Reading a minibinder's interface with a streptococcal mobilization protein

The starting design is an arginine-rich minibinder of 92 residues, whose two helices lie along a helical stretch of a Streptococcus mobilization protein, possibly just one domain of it.

Target: MVVDKRTELKIRGLTPLEIDYLKAEAKRIKAKTLNDFLVQVLREKIEKGKLNRVEANYLAHLENMKLTSDHVLLLTQKQTDLLADNEAKMARYADHISRWLEYEGEVESSG

Starting design: SRSRRRFRRAQRLSRKINRATRKIFRTIVKINRLIREITALIRALRGGRNRREIRAEIRRLLAELLREFRELVRLAREKQALAIERQAVLNA

A model of the two together, with the target as the first chain:
């Protein structure tokens, strides 16, 4: 009889006491067989490992963003301050030009 | 997960900051164009023709220029607020 090697895993090294514990645990959670219980445990381990790696990746990305964030915020504040100062100056210059245009029009009309 | 939600929120804020930055750039381009137009009209005023019309146009462009500067400051403040929010998300 040919065993399908693609779907079989042999585990050595567990003690009889450990095997008995696993059998009892499988019964406690009402798994159909010990094999079904062990497959579920291995799948949970695989999935948790994948989730932990995904979480670590997001944490690394967040840390990289934090390293530059303080500098970017400082530059943004400086930009805001400079633009606000420029707006105030331009408002004053525009007022001066407007008053000059009024004077120009008054002189022209009287001529 | 919590880290995934924080990362995605920081990403959304970064995109909003980029949109505000592009609007700031476009507003600066408009401002530079308005300044050139006003300068040319002030020079044309010395030519002595259509002075009343030229003065009216300068006044209109000055009002538009001030509106664009006010919008520029508003956008800068919006960008700043978004950056502060992003910093808070990253430090949570």
């Amino acid at each position: 009889m040919v065993v399908d090697k693609r779907t079989e895993l042999k585990i050595r090294g567990l003690t009889p006491l450990e095997i008995d514990y696993l059998k009892a645990e499988a019964k406690r959670i009402k798994a159909k067989t010990l094999n079904d219980f062990l497959v579920q445990v291995l799948r949970e381990k695989i999935e948790k490992g994948k989730l932990n790696r995904v979480e670590a990746n997001y944490l690394a990305h967040l840390e990289n963003m934090k390293l530059t964030s303080d500098h970017v915020l400082l530059l943004t504040q400086k930009q805001t301050d400079l633009l606000a100062d420029n707006e105030a100056k331009m408002a004053r210059y525009a007022d001066h030009i407007s008053r000059w245009l009024e004077y120009e029009g008054e002189v022209e009309s009287s001529g | 997960s919590r880290s995934r939600r924080r990362f995605r929120r920081a990403q959304r804020l970064s995109r909003k900051i980029n949109r505000a930055t592009r609007k700031i750039f476009r507003t600066i381009v408009k401002i530079n164009r308005l300044i050139r137009e006003i300068t040319a009209l002030i020079r044309a005023l010395r030519g002595g023709r259509n002075r009343r019309e030229i003065r009216a146009e300068i006044r209109r462009l000055l009002a538009e220029l001030l509106r664009e500067f006010r919008e520029l400051v508003r956008l800068a403040r919006e960008k700043q607020a978004l950056a502060i929010e992003r910093q808070a998300v990253l430090n949570a």

The binder's first helix begins against target E55, Y58, L62 and M65 and ends near target W100. Its second helix runs back along the target, from E108 and L101 past M90 and T80 to K66. Structures and changes in binding are all predictions here, and nothing is measured. Each candidate edits the incumbent, the best binder so far, and is compared with it.

Problem. What does R4E+L72A do to the starting design?

Solution. Predicted affinity is essentially unchanged, and the incumbent stays. Binder E4 rests on target Y58 as arginine did, despite the reversed charge. Binder A72 nearly loses target L83, while binder L65 and L66 gain contact with target M90, and binder R70 forms a salt bridge with target E87. These shifts may cancel.

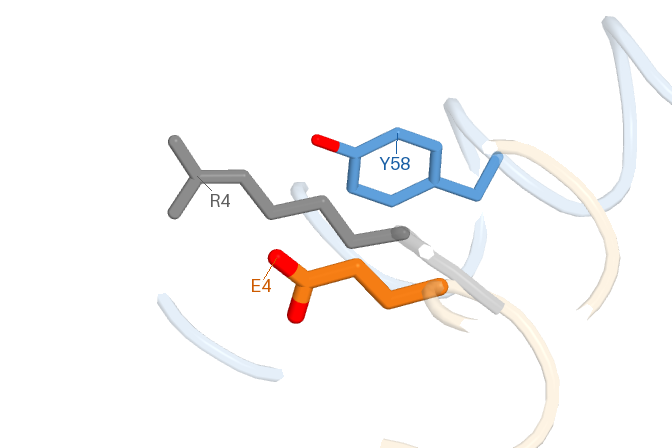
R4E beside target Y58, with the old side chain gray, the new one orange and target residues blue. Each close-up shows one of several predicted models, with close polar atoms joined by dashes; the discussion ignores those that don't recur across predictions.

Problem. How does L65F+Q80G fare?

Solution. It comes out behind in the prediction. Binder L65 only grazes target M90, but binder Q80 packs against target T76 and Q77 and hydrogen-bonds to the latter. Glycine removes that side chain and tends to weaken helices, a plausible cost, though the candidate cannot be placed reliably enough to check.

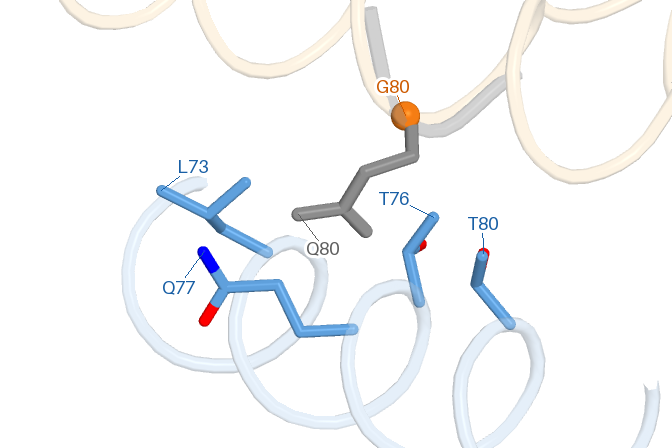
Q80G with target L73, T76, Q77 and T80.

Problem. What follows from R55A+A76P?

Solution. The pair is expected to reduce affinity, and its placement is uncertain. Alanine cannot supply binder R55's salt bridge to target E108 and is short for reaching target L101. Binder A76 sits against target T80 with a backbone hydrogen bond, an arrangement that a helix-kinking proline could disturb.

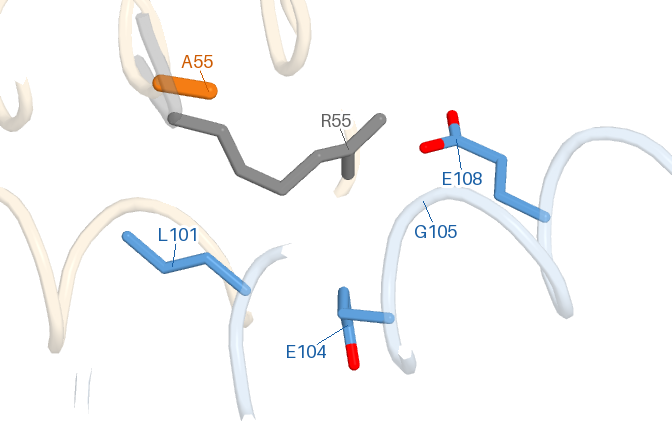
R55A, laid onto the incumbent's pose, with target L101, E104, G105 and E108.

Problem. What is the effect of S1R+T21L?

Solution. The predicted effect is negative. Binder S1 hydrogen-bonds to target E55, and binder T21 makes no lasting contact. Arginine might seem a natural partner for glutamate, but no dependable pose emerges, and the contacts leave the result unexplained.

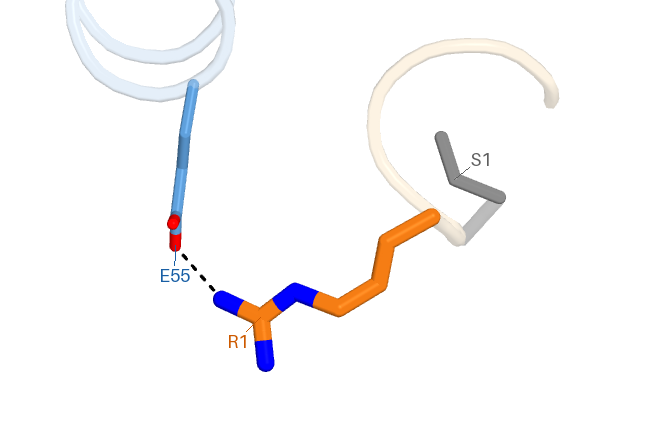
S1R beside target E55.

Problem. How does I58T+R59Y compare?

Solution. Predicted affinity decreases, with no clear binding position. Binder I58 and R59 both lean on target L101. Threonine offers that leucine less nonpolar surface, and tyrosine replaces a flexible chain with a rigid ring, so either could spoil the fit.

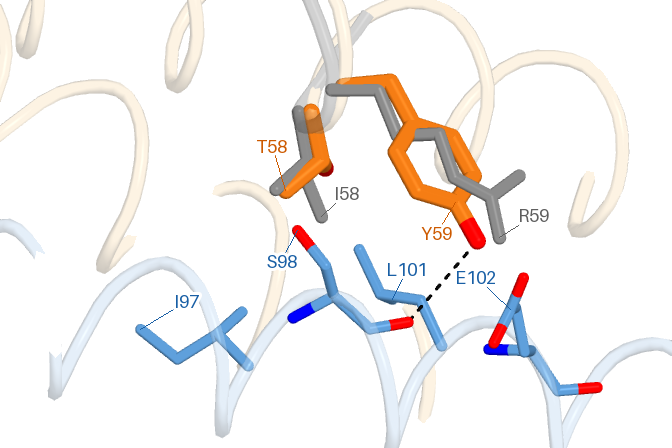
R59Y and I58T with target I97, S98, L101 and E102.

Problem. What happens with R51K+Q87W?

Solution. This candidate falls behind in the prediction and has no trustworthy pose. Lysine keeps the charge with which binder R51 pairs with target E104, although its reach is shorter. Binder Q87 hydrogen-bonds to target S69 and D70, and tryptophan may be too bulky for that polar spot.

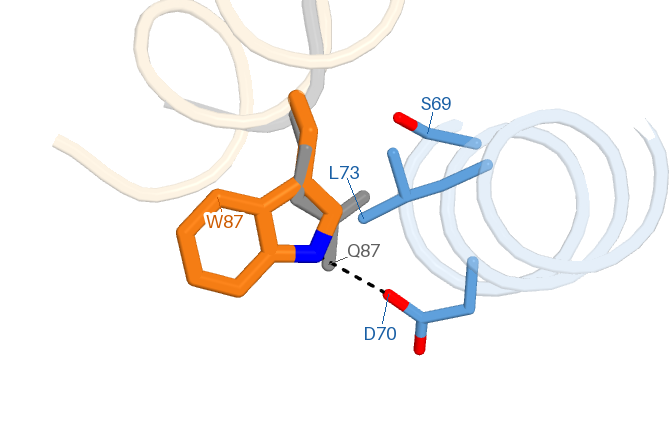
Q87W with target S69, D70 and L73.

Problem. Where does Q80R+A83N land?

Solution. It lands behind the incumbent in the prediction. Arginine is longer than binder Q80 and may not reproduce its hydrogen bonds to target Q77. Binder A83 just brushes target L73, and asparagine is more polar and less suited to a helix. With the pose unresolved, both explanations are tentative.

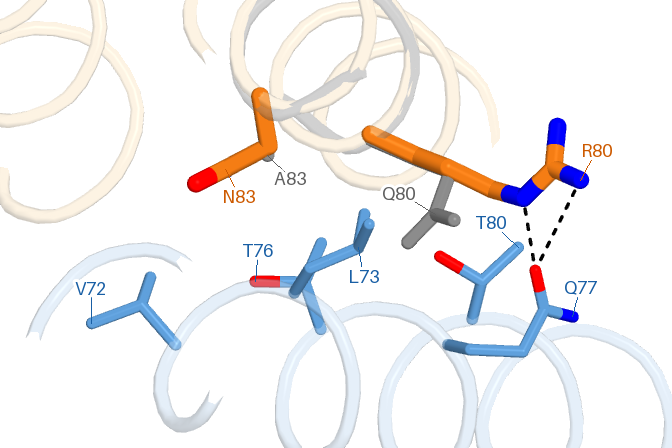
Q80R and A83N with target L73, T76, Q77 and T80.

Problem. What does R55Y+L90R bring?

Solution. The predicted effect is negative, and the binding geometry is unsettled. Tyrosine cannot form binder R55's salt bridge with target E108. Binder L90 nestles among target L62, M65 and K66, where arginine would bring positive charge to nonpolar side chains and a lysine.

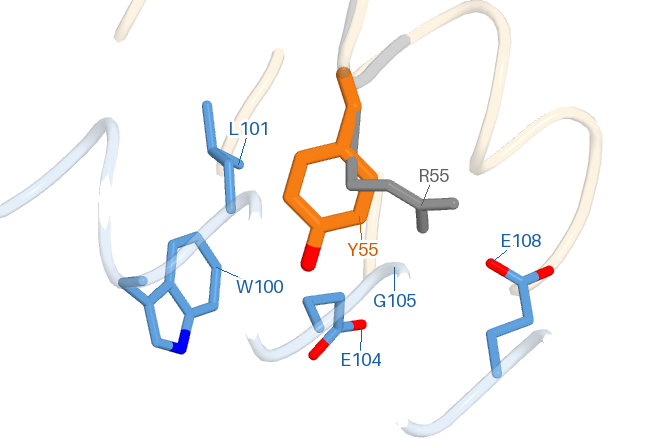
R55Y, laid onto the incumbent's pose, with target W100, L101, E104 and E108.

Problem. How does S3A+R70K fare?

Solution. Predicted affinity increases greatly, and this becomes the incumbent. Binder S3 hydrogen-bonds to target E55, whereas A3 packs against both E55 and L59. Alanine favors helices and suits a leucine neighbor, which may outweigh the lost bond. Binder K70 only skims target E87, as arginine did. The visible change is at position 3, but neither edit is tested alone.

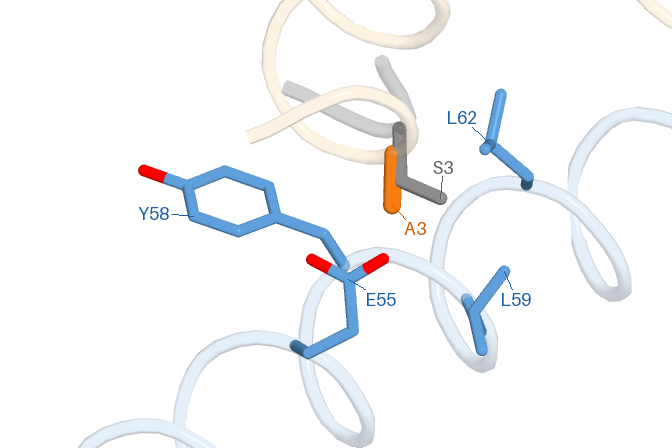
S3A with target E55, Y58, L59 and L62.

Problem. What comes of L45N+R51S+R55Q?

Solution. It comes out far behind in the prediction, without a reliable pose. Binder L45 rests on target W100, while binder R51 and R55 form salt bridges in the acidic patch of target E104 and E108. Neutral polar replacements probably weaken the hydrophobic contact and the charge pairing together.

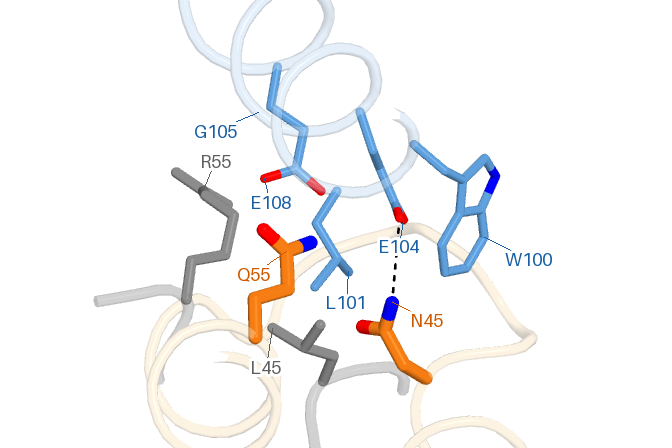
R55Q and L45N with target W100, L101, E104 and E108.

Problem. What does R2K+R86L change?

Solution. It is expected to reduce affinity sharply. Binder position 2 loses a faint contact with target E55. Position 86, which grazed target M65 and S69, now grazes only S69, and binder A83 gains packing on target L73. Such small shifts do not explain so large a drop.

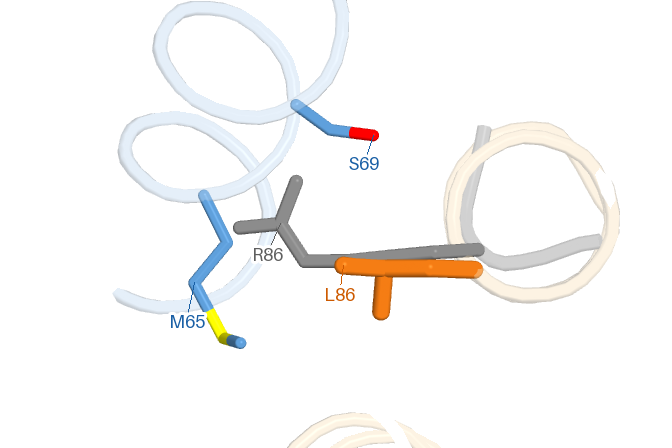
R86L with target M65 and S69.

Problem. How does R4K+R55E+V73F turn out?

Solution. The predicted effect is strongly negative, and the complex cannot be modelled with confidence. R4K is a conservative edit beside target Y58. R55E, however, points an acid at target E104 and E108, likely turning attraction into repulsion. Phenylalanine may also crowd the place where binder V73 meets target L83 and E87.

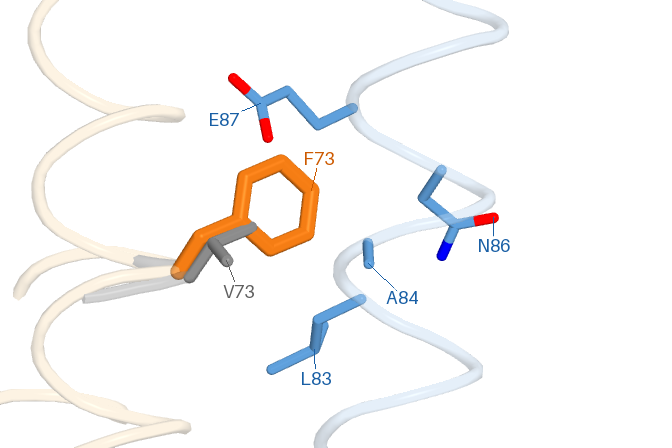
V73F, laid onto the incumbent's pose, with target L83, A84, N86 and E87.

Problem. What is the result of R4Q+Q80I?

Solution. Predicted affinity decreases steeply. Binder Q4 stays on target Y58 and even adds a hydrogen bond. Binder I80 packs against target T76 and Q77 but cannot make the glutamine's hydrogen bonds to target Q77 and T80, and binder K79 loses its bond to target Q79. The loss of this polar network is the likelier cause.

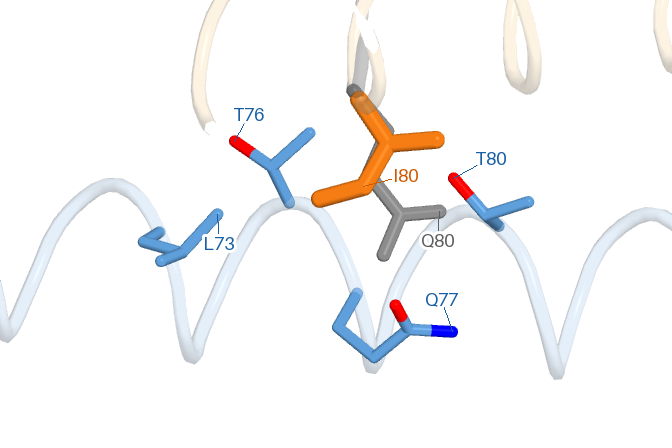
Q80I with target L73, T76, Q77 and T80.

Problem. What does R4E+Q87H do?

Solution. It comes out ahead in the prediction, and both edits carry forward. Binder E4 keeps the contact with target Y58. Binder H87 retains the hydrogen bond to target D70 and adds packing against target S69, D70 and L73, so a compact polar ring seems to fit here. Binder R55, A83 and N91 also gain packing on target E104, T76 and K66, respectively. R4E was part of a neutral pair earlier, which points toward histidine without isolating it.

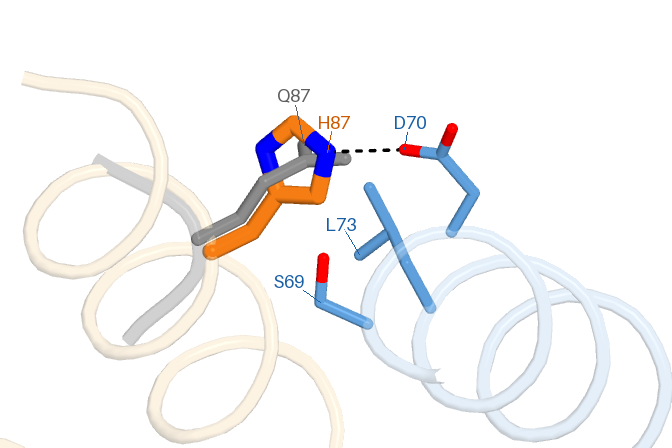
Q87H with target S69, D70 and L73.

Problem. How does F7I+L66M+A76D compare?

Solution. A large decrease in affinity is predicted, with no convincing pose. Binder F7 spans target Y58, H61, L62 and M65, a surface that isoleucine may not cover. Methionine is a mild replacement for binder L66 against target A91 and A94. Aspartate puts charge where binder A76 lies close against target T80. The cost cannot be divided among them.

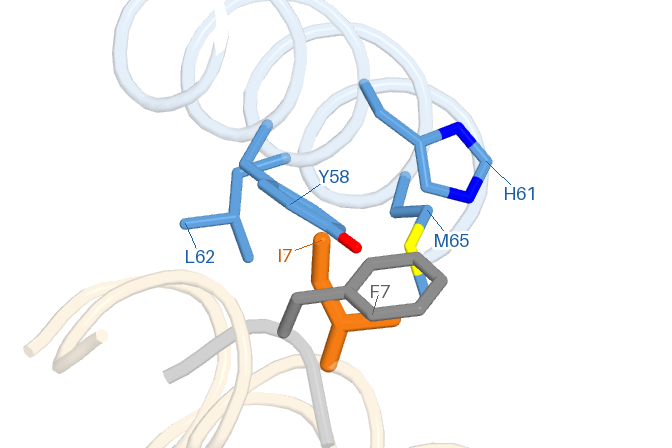
F7I with target Y58, H61, L62 and M65.

Problem. What follows from L45V+F69T+Q80E?

Solution. The combination is expected to enhance affinity and becomes the incumbent. Binder V45 still meets target W100, and binder T69 keeps target E87 and M90 while releasing N86. Binder E80 packs on target T76 and Q77 and retains the hydrogen bond to T80, though not to Q77. Binder L65 gains target Y93, while binder R55 and V73 lose some packing. Smaller side chains may let the helices settle differently, but no single edit can be credited.

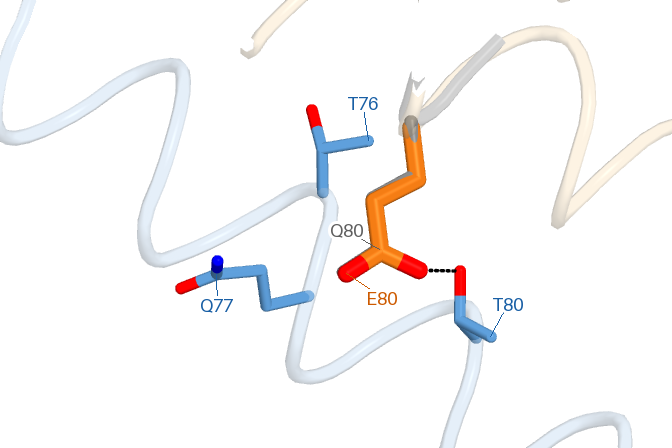
Q80E with target T76, Q77 and T80.

Problem. What is the effect of E4Y+I42R+K79A?

Solution. It finishes about level in the prediction, so the incumbent stays. Binder Y4 still touches target Y58, and binder R42 lies against target I97 and W100 as isoleucine did, presumably using its nonpolar stem. Binder A79 gives up the hydrogen bond to target Q79, and both it and binder E80 lose packing on target T76. New contacts from binder I35, I38 and I58 to target M90, Y93 and W100, respectively, may compensate.

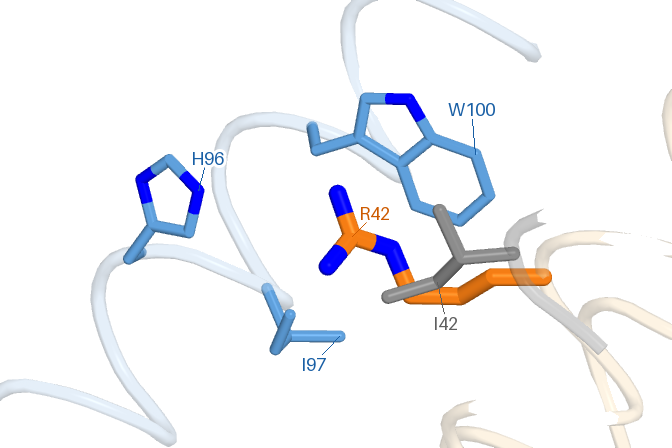
I42R with target H96, I97 and W100.

The best design overall carries S3A+R4E+L45V+F69T+R70K+Q80E+Q87H. It comes out far ahead of the start in the prediction, with a confidently modelled interface.

Final design: SRAERRFRRAQRLSRKINRATRKIFRTIVKINRLIREITALIRAVRGGRNRREIRAEIRRLLAELLRETKELVRLAREKEALAIERHAVLNA

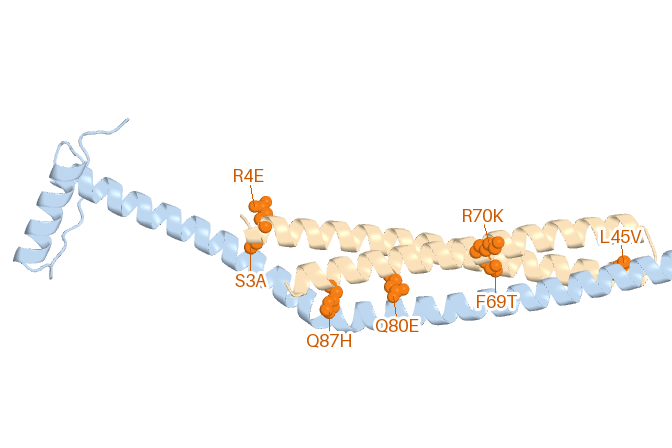
The whole final complex, with the target pale blue, the binder pale orange and side chains that differ from the start as orange spheres.

The predictions favor a binder that follows the target's long helical face and matches each patch in turn, although grouped edits make every single-position preference an inference. At one end, they favor alanine at binder position 3 beside target L59, with binder F7 and L90 covering the surface around target M65. Binder position 4 keeps contact with target Y58 using varied side chains. Farther along, nonpolar binder residues at 58, 62, 65 and 66 cover the stretch from target M90 to L101, and the smaller V45 and T69 suffice against target W100 and M90, respectively.

The polar middle appears to want a small residue at binder position 76, glutamate or glutamine at 80 to hydrogen-bond with target T80, and histidine at 87 to bond with target D70 while touching target L73. At the acidic end, the predictions favor binder R55 facing target E108, since every candidate replacing it falls behind. They argue against an acid at binder position 55, proline or aspartate at 76, glycine, arginine or isoleucine at 80, tryptophan at 87, and arginine at 90.